# Fitting a minibinder to a Bacillus acetyltransferase

How does a small helical protein grip a surface that is partly greasy and partly polar? On this Bacillus acetyltransferase, tryptophan, methionine and valine side chains lie among asparagines, serines and a lysine, spread over strands and loops. A binder has to cover the nonpolar groups without stranding the polar ones.

Every structure here is computed, and every binding outcome is inferred from those models rather than measured.

The target sequence: MFFQDRGGIQLGDNCMIGMNVTIATLNHGLTLETRNTTYAFPVTIGENVWIGSSATILPGVTIGNNSVIAAGAVVTKDVPANIVVAGVPTKVVKVIHSN

The starting binder, 69 residues long: SNGSEEEERAAILAIAREMSETLKRMIRKGADPKIIRVIANLFKLVAEDEEEAQKIFESFLEVARKLLQ

The two are predicted to dock like this:
């Protein structure tokens, strides 16, 4: 598990994070003026989240409760609660219904 | 079935296999039962309505029963 954590990572209870997961919280500006400036964008992960091995979570992403990130996925946008996402970039592959 | 459905099914199967292997390892290592139950419930929900994933989940339950004896 690899954390780039100068921007803050919040994890809820009962999460499982696989091997070699990258959670990035730093980004650089895109203009010549800001390119040498590092920006911190916190990552927030809810409770009861599964993050598969080798997944990458980009800066500023929020992952909702009870969601599942497939192995190798690259999460570029917020993930709502109660869904399964997979791929690069992630797509919704299933909606989870609580029992 | 279109390519999107097949991709979704393949993703679900891969997740189910990884959950099964991880849960078995967690049980063998004596992990907190609360965490095991949470992940097993996610596994059940992930596998729901996908025939091959359901078989993986049911096989996990058989192994888990033996491990918890």
């Amino acid at each position: 598990m690899f954390f780039q954590d100068r921007g803050g990572i919040q994890l809820g209870d009962n999460c499982m994070i696989g091997m070699n997961v990258t959670i990035a919280t730093l980004n650089h500006g895109l203009t010549l003026e800001t390119r040498n400036t590092t920006y911190a964008f916190p990552v927030t992960i809810g409770e009861n989240v599964w993050i598969g091995s080798s997944a990458t979570i980009l800066p500023g992403v929020t992952i909702g409760n009870n969601s599942v990130i497939a192995a190798g996925a690259v999460v570029t946008k917020d993930v709502p609660a109660n869904i399964v996402v997979a791929g690069v970039p992630t797509k919704v592959v299933k909606v989870i219904h609580s029992n | 079935s279109n390519g999107s459905e097949e991709e979704e099914r393949a993703a679900i199967l891969a997740i189910a296999r990884e959950m099964s292997e991880t849960l078995k390892r967690m049980i063998r290592k004596g992990a907190d039962p609360k965490i095991i139950r949470v992940i097993a419930n996610l596994f059940k929900l992930v596998a729901e309505d996908e025939e091959e994933a359901q078989k993986i989940f049911e096989s996990f339950l058989e192994v888990a029963r033996k491990l918890l004896q």

Each mutant is made from the working design, the best so far, and compared with it. Mutations are always in the binder.

## Ile15 to Asp

Ile15, in the first helix, rests against the target's Val68 and Ala70. Does swapping it for Asp do anything to binding at all? Yes, it greatly weakens predicted binding, and no reliable pose emerges. Burying a carboxylate against nonpolar side chains probably costs too much.

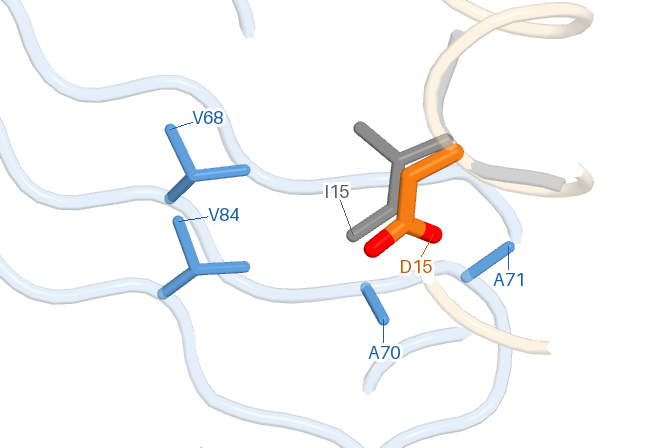
Ile15 to Asp, overlaid on the earlier pose near the target's Val68, Ala70, Ala71 and Val84, with the old side chain gray, the new one orange and target residues blue. The close-ups each come from a single predicted structure, whose polar contacts are dashed; only those that persist from model to model count as bonds in the text.

## Met19 to Phe

One turn along, Met19 touches the target's Trp50 and Val68. What does Phe do to the strength of the complex? It weakens it sharply in the prediction, leaving the binder's placement uncertain. A rigid ring may not fit where flexible methionine does.

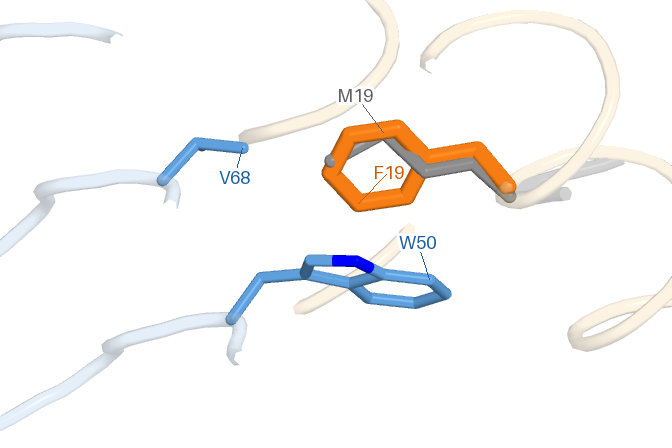
Met19 to Phe, with the target's Trp50 and Val68.

## Met19 to Trp

Would Trp at the same spot, against the target's Trp50 and Val68, compromise the binder's hold? Yes, the predicted hold is far weaker, again without a trustworthy pose. Both aromatics are hydrophobic, so the trouble is probably size and shape.

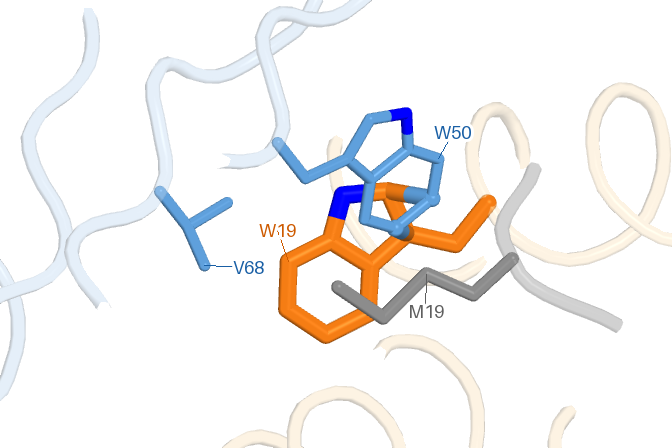
Met19 to Trp, beside the target's Trp50 and Val68.

## Thr22 to Tyr

Thr22, further along the first helix, also leans on the target's Trp50. The verdict on Tyr? Predicted to be detrimental. The model cannot place this mutant with confidence, but a large ring plausibly crowds a space that suits small threonine.

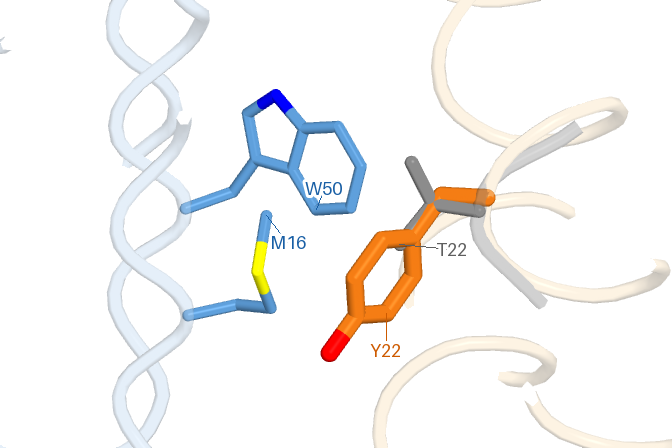
Thr22 to Tyr, near the target's Met16 and Trp50.

## Ile35 to Arg

Ile35, in the second helix, only grazes the target's Asn14. Is the binder improved by Arg? It appears so, with a large predicted gain. Arg35 hydrogen-bonds to the backbone of the target's Cys15. Its length and polar tip likely suit a loop that isoleucine could hardly use. This mutant becomes the working design.

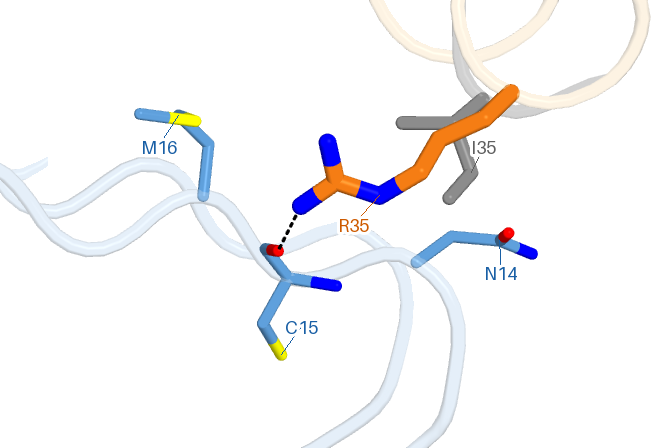
Ile35 to Arg, with the target's Asn14, Cys15 and Met16.

## Ala11 to Ser

Ala11, in the first helix, brushes the target's Ala86 and Val93. Does Ser change binding at all? Not really, it is predicted to be neutral. Ser11 makes the same faint contacts, and its hydroxyl apparently finds nothing useful to do. Ala11 stays.

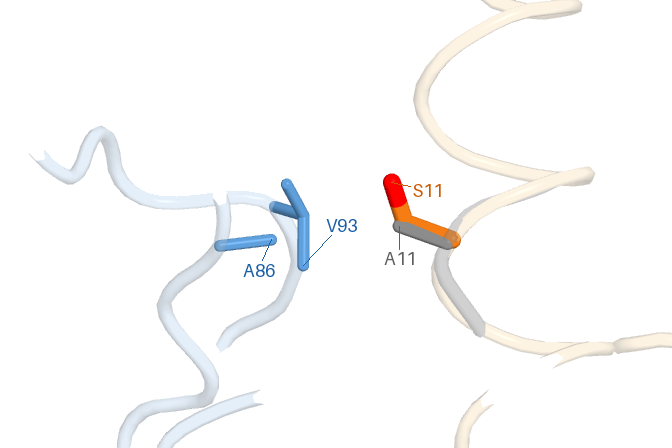
Ala11 to Ser, near the target's Ala86 and Val93.

## Ile12 to Tyr

Next door, Ile12 lies against the target's Val84 and Lys94. What does Tyr do to the complex? It weakens it in the model. Tyr12 keeps only Lys94. The binder's Ile15 and Met19 also lose the target's Val68, and its Glu18 stops leaning on Trp50, suggesting that the ring nudges the whole helix.

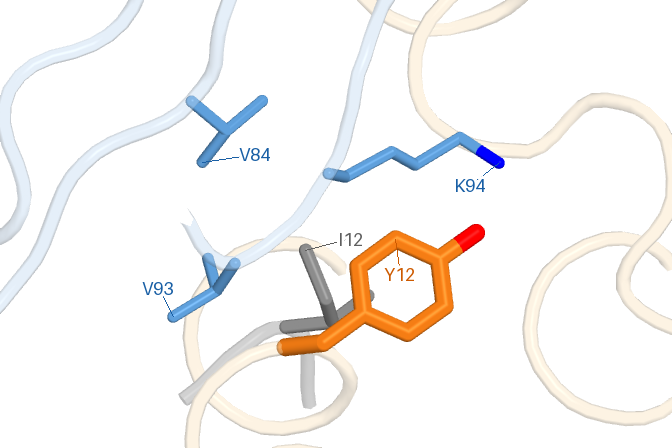
Ile12 to Tyr, with the target's Val84, Val93 and Lys94.

## Ile12 to Val

Would shrinking Ile12 to Val, against the same Val84 and Lys94 of the target, loosen the hold? Unlikely, as the predicted hold stays about the same. Val12 also gives up Val84, so that contact seems dispensable and tyrosine's problem was more likely its bulk. Ile12 is retained.

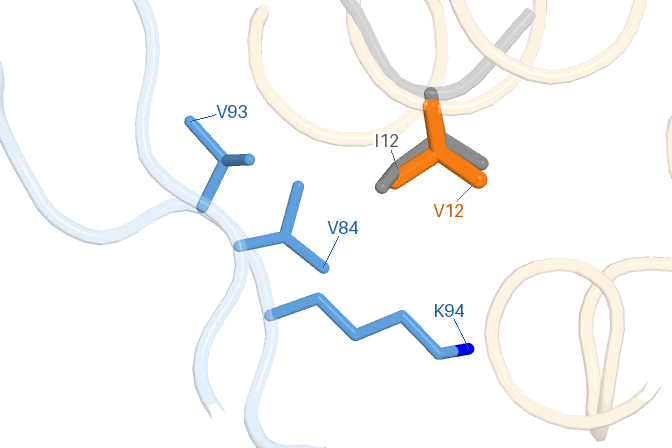
Ile12 to Val, with the target's Val84, Val93 and Lys94.

## Val46 to His

Val46, in the second helix, lightly touches the target's Val68, Val84, Lys94 and Ile96. The verdict on His? Strongly detrimental in the prediction, with no dependable pose. Light contacts need not mean spare room, and a larger, polar ring probably fits badly in this mostly greasy hollow.

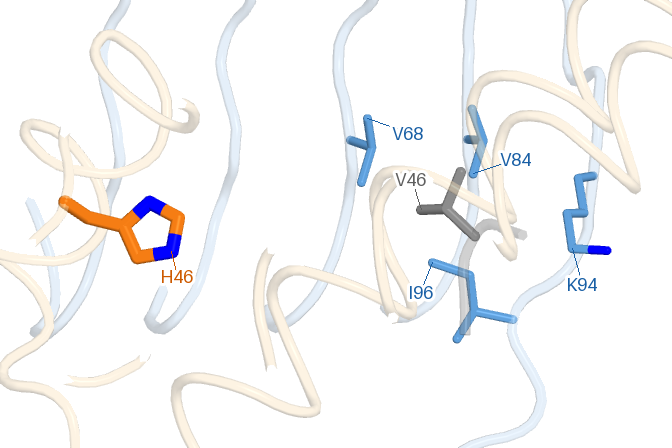
Val46 to His, overlaid on the earlier pose among the target's Val68, Val84, Lys94 and Ile96.

## Thr22 to Ile and Leu45 to Ile

In the working design, Thr22 meets the target's Met16 and Trp50, while Leu45, in the second helix, meets its Ile96. Does putting Ile at both improve the binder? It appears not, as predicted binding becomes much worse. Both isoleucines keep the old partners, so the contacts do not explain the drop, and neither mutation can be blamed alone.

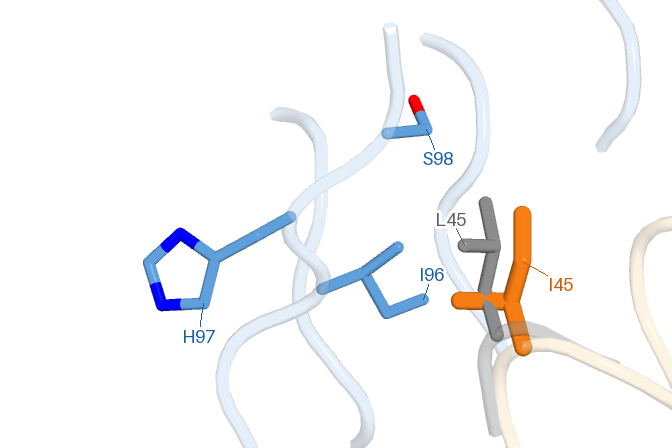
Leu45 to Ile, beside the target's Ile96, His97 and Ser98.

## Leu45 to Phe

Does changing only Leu45, the partner of the target's Ile96, to Phe affect binding? Yes, the model has it weakening greatly. Phe45 keeps Ile96 and even reaches the target's Ser98, so no lost contact accounts for this. Leucine's particular shape may matter here.

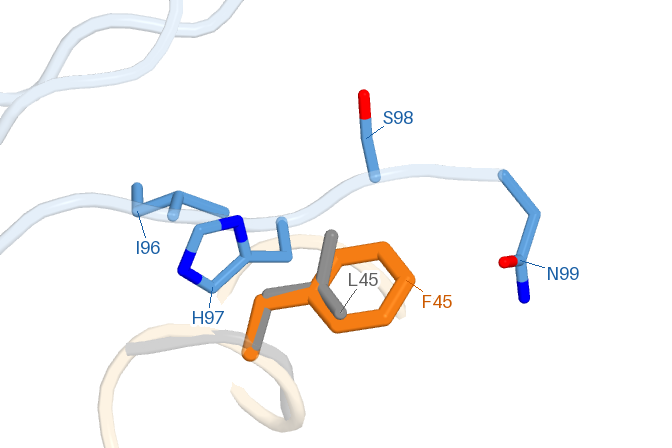
Leu45 to Phe, with the target's Ile96, His97, Ser98 and Asn99.

## Val38 to Thr

Val38, in the second helix, sits against the target's Asn14 and Asn48. What does Thr do to the strength of the complex? Nothing notable is predicted. Thr38 keeps Asn14 and drops Asn48. Its valine-like shape and polar neighbours probably make the hydroxyl tolerable. Val38 remains.

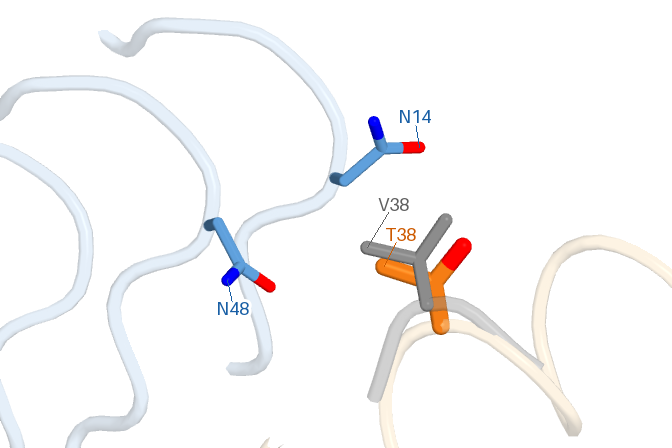
Val38 to Thr, with the target's Asn14 and Asn48.

## Ile39 to Met

The adjacent Ile39 contacts the target's Met16 and Trp50. Would Met compromise the hold? Unlikely, since the predicted hold tightens. Met39 keeps both partners and adds the target's Asn48, probably because an unbranched chain reaches further and adapts more easily.

The rest of the interface adjusts too. The binder's Leu23 and Arg35 settle against the target's Trp50 and Asn14 respectively, and its Val46 gains a backbone hydrogen bond to Lys94. Meanwhile the binder's Ile15 leaves Val68 and its Glu18 leaves Trp50. Met39 joins the working design.

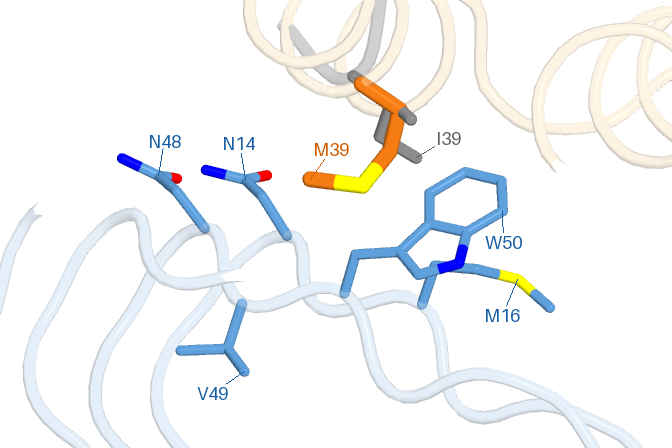
Ile39 to Met, among the target's Asn14, Met16, Asn48, Val49 and Trp50.

## Met26 to Gln and Glu50 to Tyr

Met26, in the first helix, touches the target's Met16, while the binder's Glu50, in a loop, has no steady partner. The verdict on Gln26 with Tyr50? Predicted to be beneficial.

Gln26 still touches Met16, and Tyr50 now lies against the target's Lys94, whose long hydrocarbon stem can suit a ring. The binder's Arg35 also gains Met16, and its Leu45 forms a backbone hydrogen bond to Lys94. Neither mutation is tested alone, so the credit belongs to the pair. Both are carried forward.

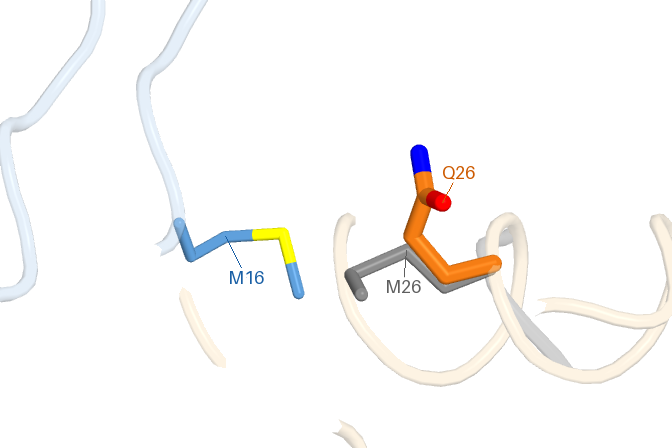
Met26 to Gln, beside the target's Met16.

## Glu8 to Asp

Glu8, early in the first helix, rests on the target's Val93. Is the binder improved by Asp? It appears not, with little change in predicted binding. Asp8 still reaches Val93, so side-chain length seems unimportant. Glu8 is kept.

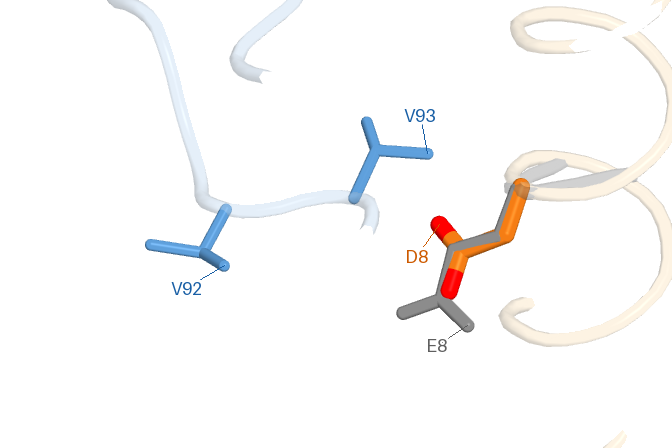
Glu8 to Asp, near the target's Val92 and Val93.

## Lys34 to Gln

Lys34, in the second helix, just skims the target's Asn14. Does Gln do anything to binding? Not according to the model. Gln34 is equally peripheral, and the positive charge seems to contribute little. Lys34 stays.

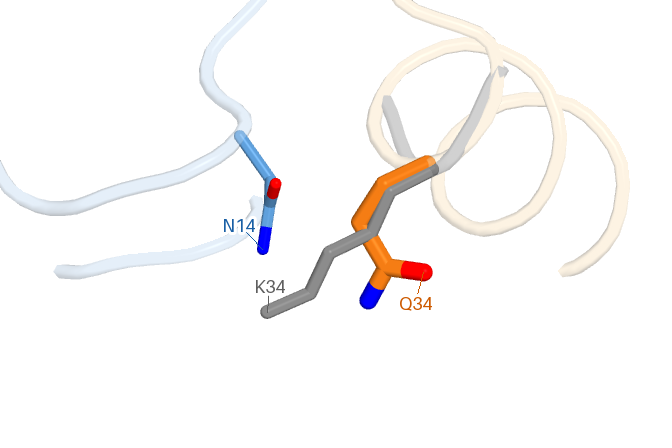
Lys34 to Gln, beside the target's Asn14.

## Glu8 to Arg

What does reversing the charge of Glu8, next to the target's Val93, do to the complex? Nothing notable for its predicted strength. Arg8 still touches Val93. Around the target's Lys94, the binder's Glu48 and Asp49 gain salt bridges, while Val46 and Glu48 lose backbone hydrogen bonds and Tyr50 loses contact. These shifts may roughly cancel, and the mutation is not adopted.

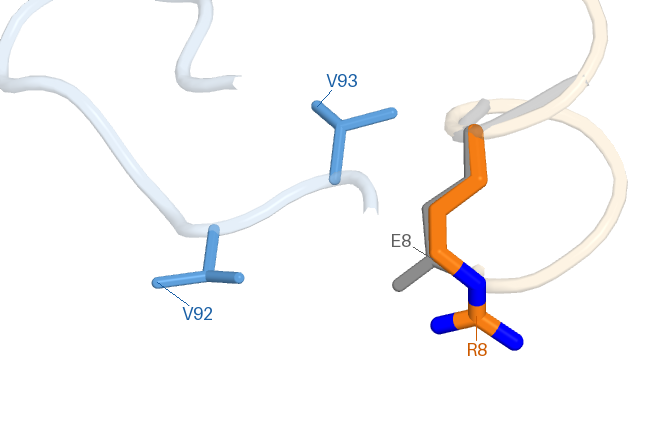
Glu8 to Arg, near the target's Val92 and Val93.

## Ala11 to Ile

Ala11 now sits against the target's Val93. Would Ile compromise the hold? Unlikely, as the computed hold is about the same. Ile11 adds contact with the target's Ala86, but this edge apparently accepts extra bulk without rewarding it. Ala11 is kept.

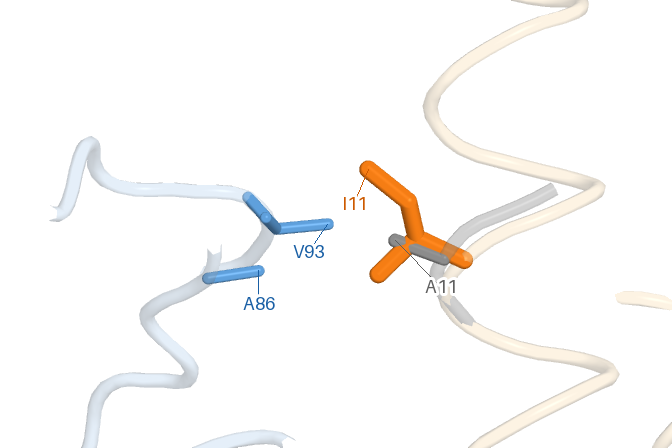
Ala11 to Ile, with the target's Ala86 and Val93.

## Ser4 to His

Ser4, at the start of the first helix, makes no lasting contact with the target. The verdict on His? Neutral in the prediction. His4 finds no steady partner either, which likely explains the indifference. Ser4 remains.

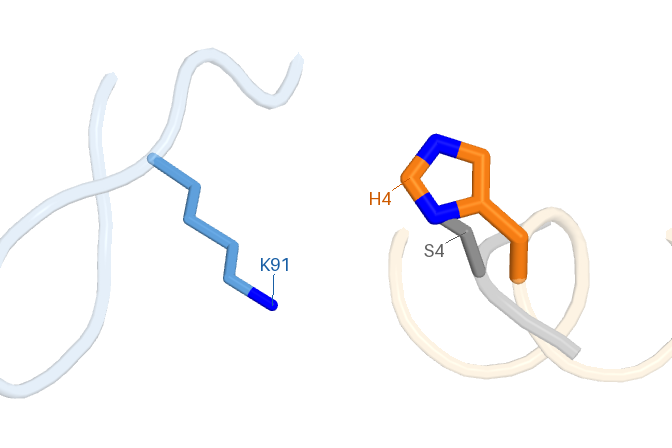
Ser4 to His, with the target's Lys91.

## What this target wants

The best design combines Ile35 to Arg, Ile39 to Met, Met26 to Gln and Glu50 to Tyr. Its predicted binding is far better than the starting binder's, and its interface is modelled with confidence.

Its sequence: SNGSEEEERAAILAIAREMSETLKRQIRKGADPKRIRVMANLFKLVAEDYEEAQKIFESFLEVARKLLQ

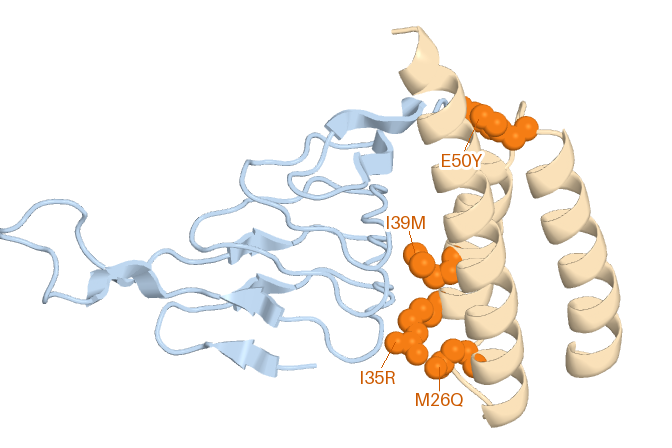
The final complex, with the target pale blue, the binder pale orange and the side chains that differ from the start as orange spheres.

The predictions favor a closely fitted, largely nonpolar core. The binder's Met19, Thr22, Leu23 and Met39 surround the target's Trp50, with flexible methionine preferred at 19 and 39. The binder's Ile15 and Leu42 cover the target's Ala70 and Val68, and its Leu45 covers Ile96. Small aliphatic side chains suit binder positions 12 and 46.

At the margins, the models favor a long, polar arginine at binder position 35, beside the target's Asn14 to Met16 loop. Its Cys15 hydrogen bond is not seen in the final model, where it lies against Asn14 and Met16. The binder's Glu18 hydrogen-bonds to the target's Ser53, while backbone hydrogen bonds from binder residues 45, 46 and 48 hold the target's Lys94. Gln26 and Tyr50 in the binder are favored as a pair. Binder positions 4, 8, 11, 34 and 38 tolerate the substitutions tried, without predicted gain.

The predictions disfavor a negative charge at binder position 15, isoleucine at both 22 and 45, and the bulky rings tried at 12, 19, 22, 45 and 46.